# Swapping side chains on a minibinder for a Sphingobium DUF1330 protein

The surface that this binder covered on its target, a DUF1330 domain-containing protein from Sphingobium, spanned a helical stretch and the neighboring strands and loops. It mixed aromatic and aliphatic side chains with charged ones. All structures and binding outcomes described here were inferred by computation, not observed in experiments.

Target sequence: MNGYLLFIFHEILDRDALVQYWLGLDAAIEGHAEEVISYGAIDRLEGTGDVEAVHLLRFPSFDAAKAWYQSDAYQALRPLVQKGARYFSAVLDGGRWTDAKDRMPHTIGRTRKAA

Starting binder, 94 residues: SAAVASLVRRIEAFAQIGNLFLDVYRHWLRQLARAGDDDGERARLRRKAERARLIAEDNLDAAEGLLQELKDMGEAGSEDARRIERRLREVRSR

In silico complex, binder last:
């Protein structure tokens, strides 16, 4: 089952720190994760709280996502994002649905790893 | 009104994210300018720059679209619309 790491950015606090975070993050995710959502447009429908940006990373498993978060590479970047933004992050279990989709090649146009 | 205020915040969020990714883009362009003759490294840096540019453009285009919605709500001459227009021009001129 795929695992995911979700970041929801509520407020930007320090522009330089956040830029430094993103510069380092690019290298840290290369070869480990696929970017599913990279700060695209958000049309807020309802609920409280501001959301300025969303970053969603896909990993081979829930455990792989947790291990990556805990890695020295990512942990070295954590101080930058903590200084740079008010945010929420979580590791998510993808469930059977994402595994079935990855095994069904009729979605060739989505450029999955096997395609 | 609450609708206007919400729209203004959404526009400003897109503009801010777009502007930050222009900073990321310019960082990768500077690294590319300093790269030696390693074709592999230059290609990698170009991809990083292109990714950042696309993210920036998507966010700035979204901000422009919402600005048009704000104007269509009767706010074309408002202080908010003028401020947003100035910010988007400044961001894109960087």
């Amino acid at each position: 089952m795929n695992g995911y790491l979700l970041f929801i950015f509520h407020e930007i606090l320090d522009r330089d720190a956040l830029v430094q975070y993103w510069l380092g993050l690019d290298a840290a995710i290369e070869g480990h994760a696929e970017e599913v959502i990279s700060y695209g447009a958000i049309d807020r429908l309802e609920g409280t709280g501001d959301v300025e940006a969303v970053h969603l990373l896909r990993f081979p498993s829930f455990d792989a996502a947790k291990a990556w978060y805990q890695s020295d590479a990512y942990q070295a970047l954590r101080p930058l994002v903590q200084k740079g933004a008010r945010y929420f992050s979580a590791v998510l279990d993808g469930g059977r649905w994402t595994d079935a989709k990855d095994r069904m090649p009729h979605t060739i146009g989505r450029t999955r790893k096997a395609a | 009104s609450a609708a206007v205020a919400s729209l203004v915040r959404r526009i400003e969020a897109f503009a801010q994210i777009g502007n930050l990714f222009l900073d990321v883009y310019r960082h990768w362009l500077r690294q590319l300018a300093r790269a030696g003759d390693d074709d592999g490294e230059r290609a990698r840096l170009r991809r990083k720059a292109e990714r950042a540019r696309l993210i920036a453009e998507d966010n700035l285009d979204a901000a422009e679209g919402l600005l048009q919605e704000l104007k269509d709500m009767g706010e074309a001459g408002s202080e908010d619309a003028r401020r947003i227009e100035r910010r988007l021009r400044e961001v894109r001129s960087r």

The binder met this surface mainly through its first two helices. In each round, a script made one or more swaps in the baseline, the best design up to that point. Target residues are always labeled as such below, and all other residues belong to the binder.

## Round 1: L to T at position 20, H to R at position 27

In the first helix, L20 rested against target I12, R15 and W22, and H27 touched target L23. Swapping both gave a poorer predicted binder, so the baseline stayed.

T20 exchanged target I12 for target V19, while R27 still touched target L23. Q16 lost its hydrogen bond to target E52, and V24 lost contact with target W22. Looser packing along the helix may explain the result, though neither swap could be blamed alone.

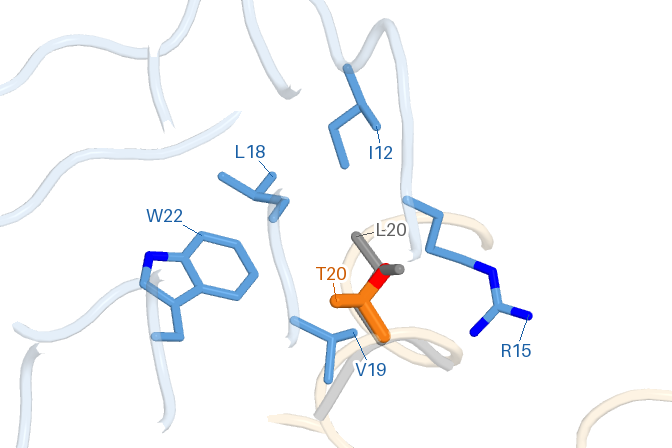
L to T at position 20 near target I12, R15, V19 and W22, with the old side chain gray, the new one orange and target residues blue. Throughout, dashed lines are the polar contacts of just the one model drawn; some don't hold up in repeat predictions, and the text doesn't count them.

## Round 2: F to Y at position 14, R to Y at position 44

F14, in the first helix, lay on target loop residues A41 and I42. R44, in the second, only grazed target E30. The variant was a poorer predicted binder and was dropped.

Y14 kept the packing and added a hydrogen bond to the backbone of target I42, and K48 settled against target D26. Y44 made no lasting contact. Removing a positive charge near target E30 may have outweighed those gains.

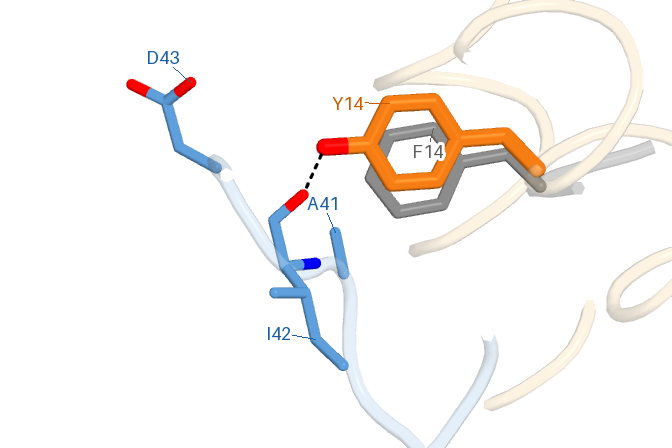
F to Y at position 14, beside target A41, I42 and D43.

## Round 3: I to M at position 17, F to I at position 21, K to I at position 48

In the first helix, I17 touched target A53, and F21 met target W22 and Y39. In the second, K48 formed salt bridges with target D26 and E30. A poorer predicted binder resulted, and the baseline held.

The variant could not be placed reliably on the target, so its contacts offered no explanation. Losing the ring at position 21 was one possible cause.

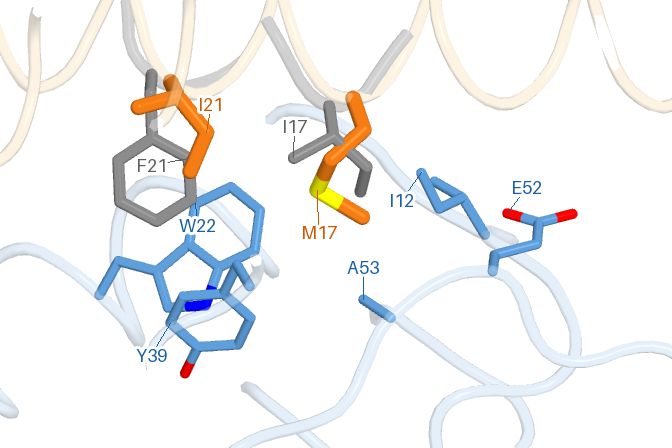
I to M at position 17 and F to I at position 21, with target W22, Y39 and A53.

## Round 4: L to D at position 20

This swap put a charge where L20 had touched target I12, R15 and W22. It made a poorer predicted binder and was not kept.

No dependable bound arrangement emerged. Aspartate is costly to shield from water, and in this sequence it probably did not repay the loss of leucine's packing.

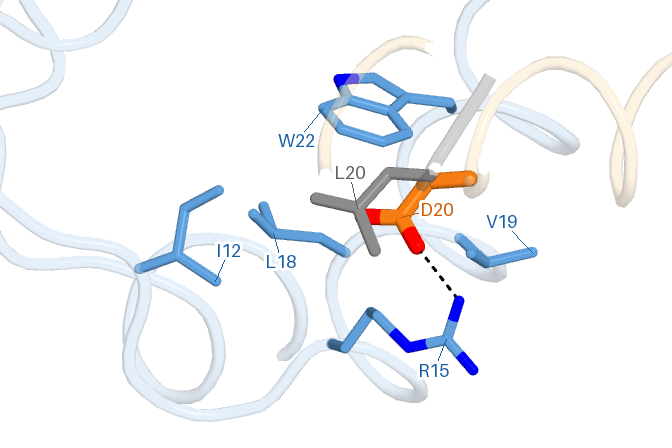
L to D at position 20, among target I12, R15 and W22.

## Round 5: F to Y at position 21

A hydroxyl was added to the ring of F21, which sat against target W22 and Y39. The design became a far poorer predicted binder, leaving the baseline unchanged.

Its position on the target was uncertain. Plausibly, the hydroxyl at the ring's tip found neither room nor a hydrogen-bond partner among the target's aromatics.

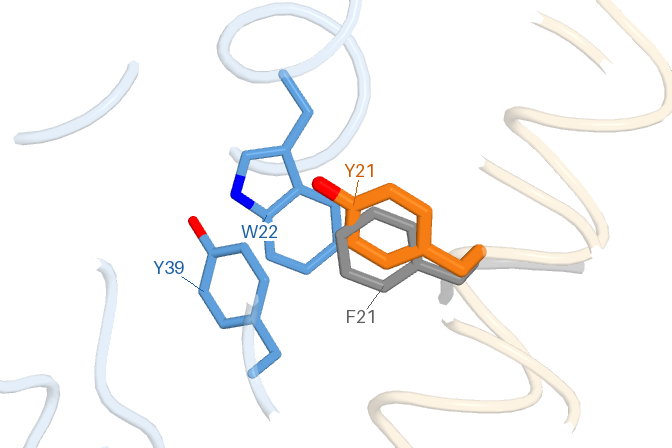
F to Y at position 21, next to target W22 and Y39.

## Round 6: I to L at position 17, L to D at position 20, K to L at position 48

I17 touched target A53, L20 lay on target I12, R15 and W22, and K48 paired with target D26 and E30. Together the swaps produced a better predicted binder, which became the baseline.

L17 now leaned on target W22, and L48 on target D26. D20 touched target R15 and W22 and formed a salt bridge with that arginine, while D23 lost its own. Q16 shifted from target I12 and E52 to target R15. Since D20 alone had hurt in round 4, its effect probably depended on its companions, or their benefit outweighed its cost.

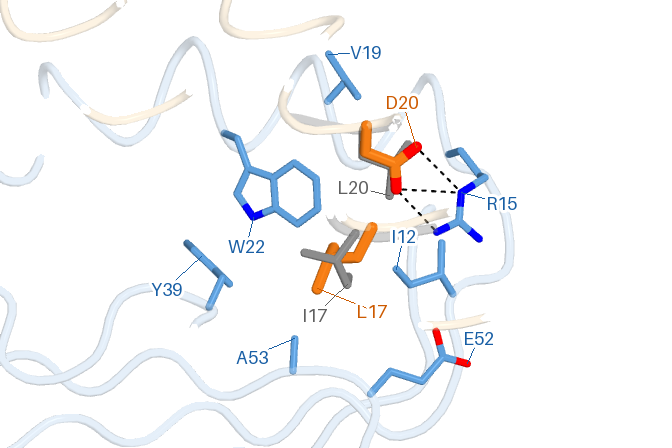
L to D at position 20 and I to L at position 17, with target I12, R15, W22 and A53.

## Round 7: A to N at position 13

A13, in the first helix, made only marginal contact with target E52. With asparagine there, the design was about as good a predicted binder as before, and alanine stayed.

N13 rested against target E52, and L17 picked up target I12. These extra contacts apparently added little.

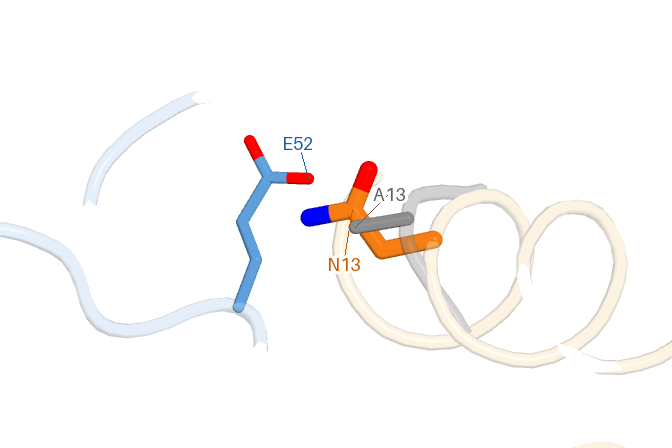
A to N at position 13, beside target E52.

## Round 8: W to H at position 28

The large ring of W28, in the first helix, lay against target L23. Histidine made this a poorer predicted binder and was discarded.

H28 still touched target L23 and gained a hydrogen bond to target D26. That bond, from a smaller and usually neutral ring, may not have compensated for covering less surface.

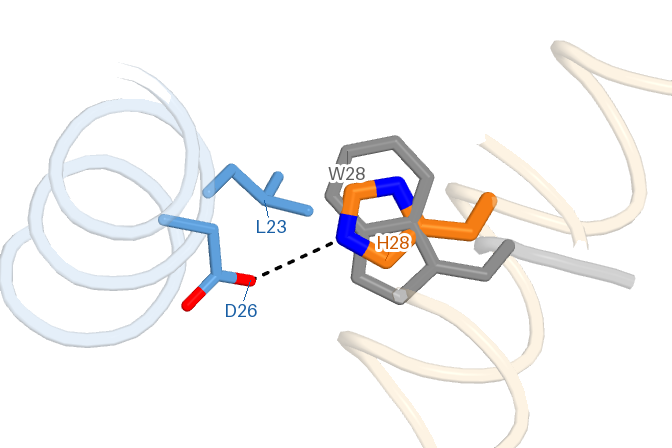
W to H at position 28, with target L23 and D26.

## Round 9: I to L at position 55

I55, in the second helix, sat on target S38 and Y39. Its isomer leucine gave a poorer predicted binder, so isoleucine remained.

L55 touched target S38 but no longer target Y39. Moving the side chain's branch point probably spoiled the fit, even though size and hydrophobicity hardly changed.

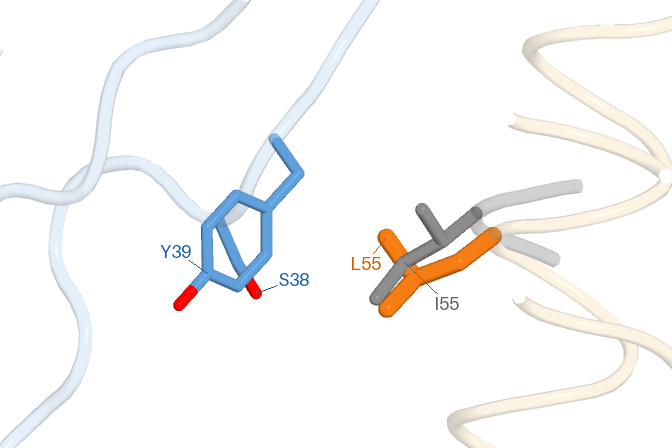
I to L at position 55, near target S38 and Y39.

## Round 10: R to F at position 26, W to R at position 28

In the first helix, R26 had no persistent partner on the target, while W28 touched target L23. The new design was a better predicted binder, and both swaps were carried forward.

R28 kept the contact with target L23, hydrogen-bonded to its backbone and formed a salt bridge with target D26. D23 also came to touch target V19. Arginine can pack with its stem while its charged tip binds oxygens, which seemed to suit this spot. F26 did not engage the target, but an indirect contribution could not be excluded.

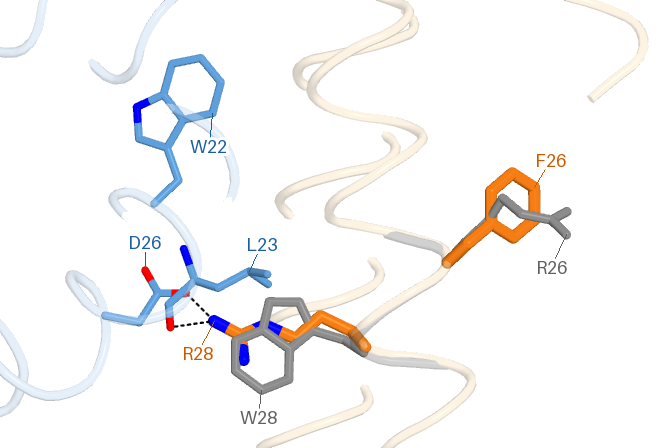
W to R at position 28 and R to F at position 26, with target W22, L23 and D26.

## Round 11: H to R at position 27, R to H at position 44, N to M at position 59

H27 touched target L23, and R44 by now formed a salt bridge with target E30. N59, in the second helix, hydrogen-bonded to the backbone of target Y39. Replacing them yielded a far poorer predicted binder, which was set aside.

No trustworthy complex was obtained. Histidine is a weak substitute for arginine's charge, and methionine lacks asparagine's amide, so lost polar contacts were a plausible cause.

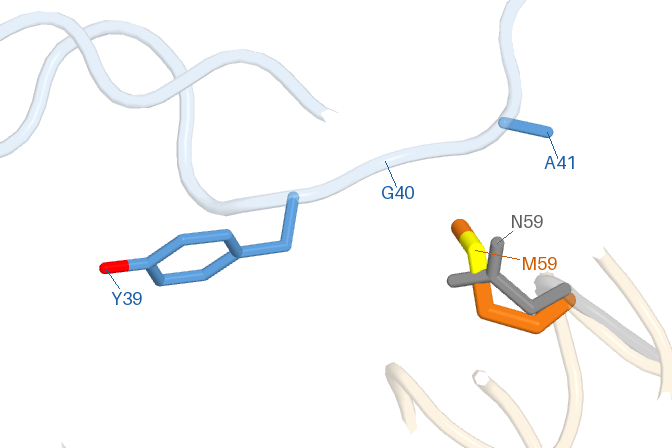
N to M at position 59 near target Y39, G40 and A41, with the variant overlaid on the earlier design's pose.

## Round 12: D to I at position 20, R to W at position 28, L to K at position 48

D20 paired with target R15 and touched target W22, R28 held target L23 and D26, and L48 also lay on target D26. This combination was a much poorer predicted binder, and the baseline stood.

I20 touched target I12, R15, V19 and W22. W28 met target L23 and hydrogen-bonded to target D26, while K48 paired with target E30. D23 regained its salt bridge to target R15, but the like charge of R94 came near that arginine too. F14 lost target I42, and V24 lost target W22. The new contacts probably could not offset these changes and the loss of the D20 and R28 salt bridges.

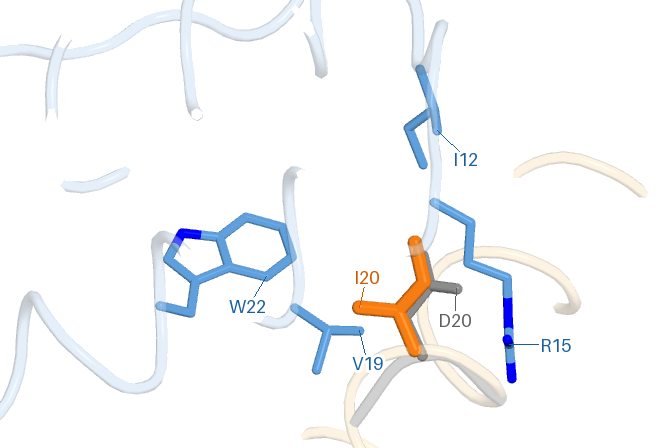
D to I at position 20, among target I12, R15, V19 and W22.

## Round 13: R to K at position 51

R51, in the second helix, formed a salt bridge with target E35. Lysine made a better predicted binder and entered the baseline.

K51 paired with target D26 as well as target E35. With the charge unchanged, the gain likely came from geometry, the shorter side chain placing its tip within reach of both acids.

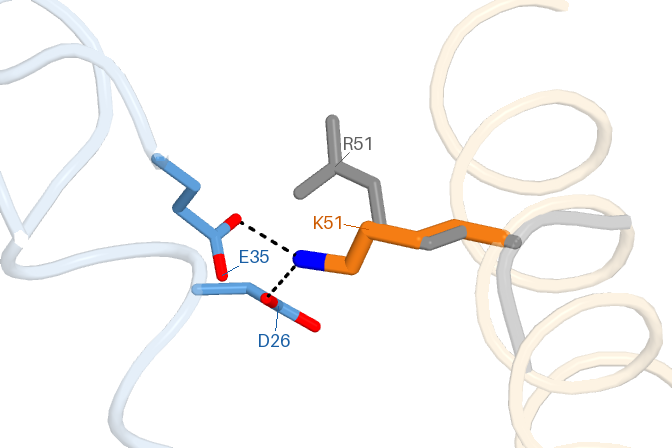
R to K at position 51, with target D26 and E35.

## Round 14: Q to N at position 16

Q16, in the first helix, lay against target R15 and hydrogen-bonded to it. Shortening the side chain by one carbon gave a better predicted binder, and the swap was kept.

N16 touched target R15 without the hydrogen bond. Elsewhere, D58 gained a hydrogen bond to the backbone of target A41, and F14 lost target I42. The local contacts did not explain the gain, though a small shift of the binder may have contributed.

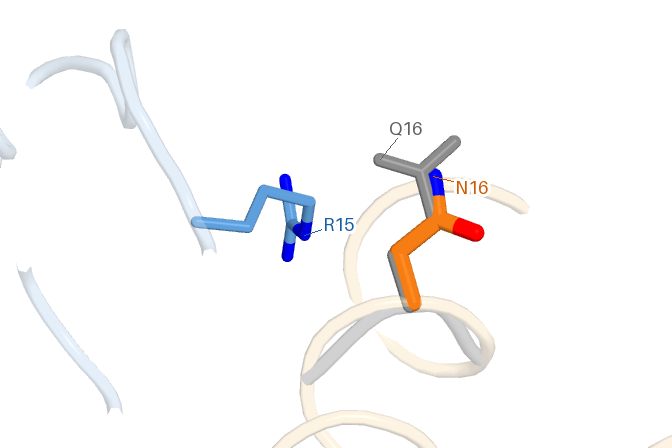
Q to N at position 16, beside target R15.

## Round 15: R to M at position 44

R44 lay along target E30 and formed a salt bridge with it. The methionine variant was a far poorer predicted binder and was not adopted.

It had no well-defined placement on the target. Methionine is long and flexible but neutral, which suggested that the charge mattered. The swaps at this position in rounds 2 and 11 fitted that reading.

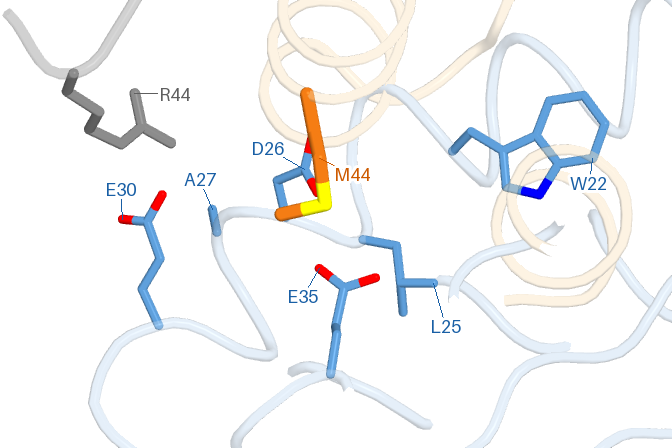
R to M at position 44 near target D26, A27 and E30, with the variant overlaid on the earlier design's pose.

## Round 16: F to W at position 21

F21 still sat against target W22 and Y39. Tryptophan made neither a better nor a poorer predicted binder, so phenylalanine stayed.

W21 kept the same partners, while A13 lost contact with target E52. Taken with round 5, this suggested that the site tolerated a larger ring system but not a hydroxyl at the ring's tip.

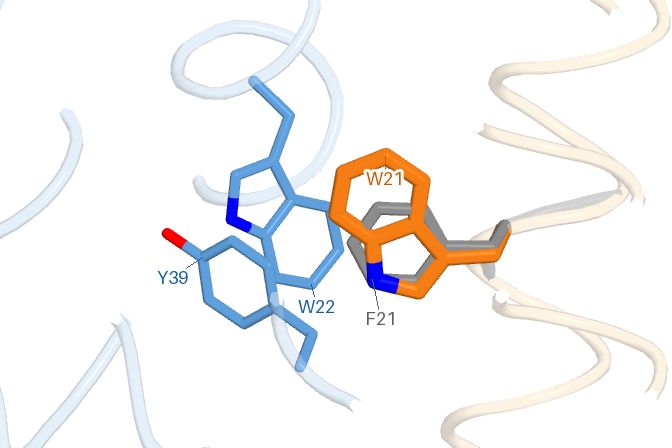
F to W at position 21, next to target W22 and Y39.

## Round 17: F to L at position 21, V to Q at position 24, N to S at position 59

F21 touched target W22 and Y39, and V24, one helical turn along, also touched target W22. N59 bonded to the backbone of target Y39. What emerged was a far poorer predicted binder, and none of the swaps was kept.

The complex could not be modeled with confidence. Removing a ring, making a nonpolar contact polar and shortening a hydrogen-bonding side chain could each have contributed.

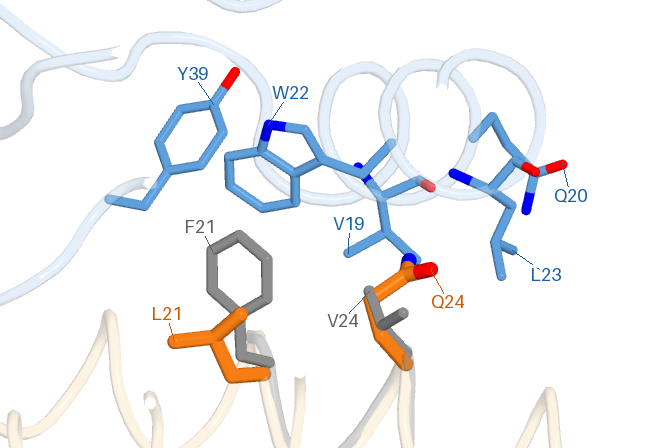
V to Q at position 24 and F to L at position 21 near target W22, L23 and Y39, with the variant overlaid on the earlier design's pose.

## The final design

The best design was the baseline left by round 14, a far better predicted binder than the start, with a confidently modeled interface. Its new residues were N16, L17, D20, F26, R28, L48 and K51.

Final sequence: SAAVASLVRRIEAFANLGNDFLDVYFHRLRQLARAGDDDGERARLRRLAEKARLIAEDNLDAAEGLLQELKDMGEAGSEDARRIERRLREVRSR

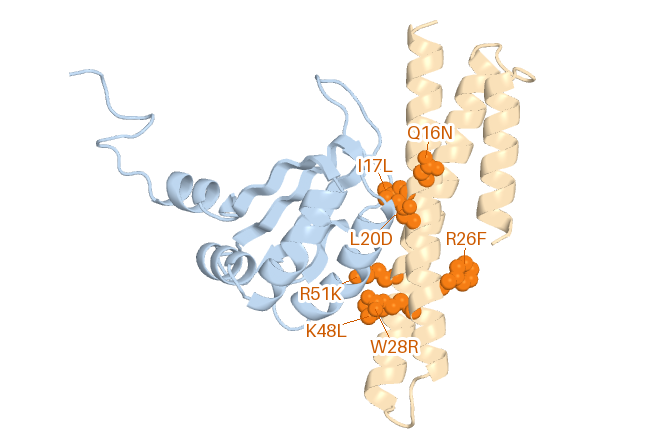
The whole final complex, with the target pale blue, the binder pale orange and side chains that differ from the start as orange spheres.

## What this target wants from a binder

The predictions favored a nonpolar center over target W22 and Y39, made of F or W at position 21, isoleucine at 55, and L17 and V24 alongside. Toward the target's loop, F14 packed against target A41, while D58 and N59 bonded to the target's backbone, although none of these was tested alone.

Around that center, they favored complementary charges. R28, R44 and K51 faced the acidic patch of target D26, E30 and E35, with the clearest evidence at positions 44 and 51. Near target R15, they preferred asparagine to glutamine at 16, and favored aspartate at 20 only in the company of L17 and L48.

The predictions argued against tyrosine at 21, histidine at 28, leucine at 55 and any loss of charge at 44. They also discouraged accepting a new hydrogen bond at the price of good packing or a well-placed salt bridge.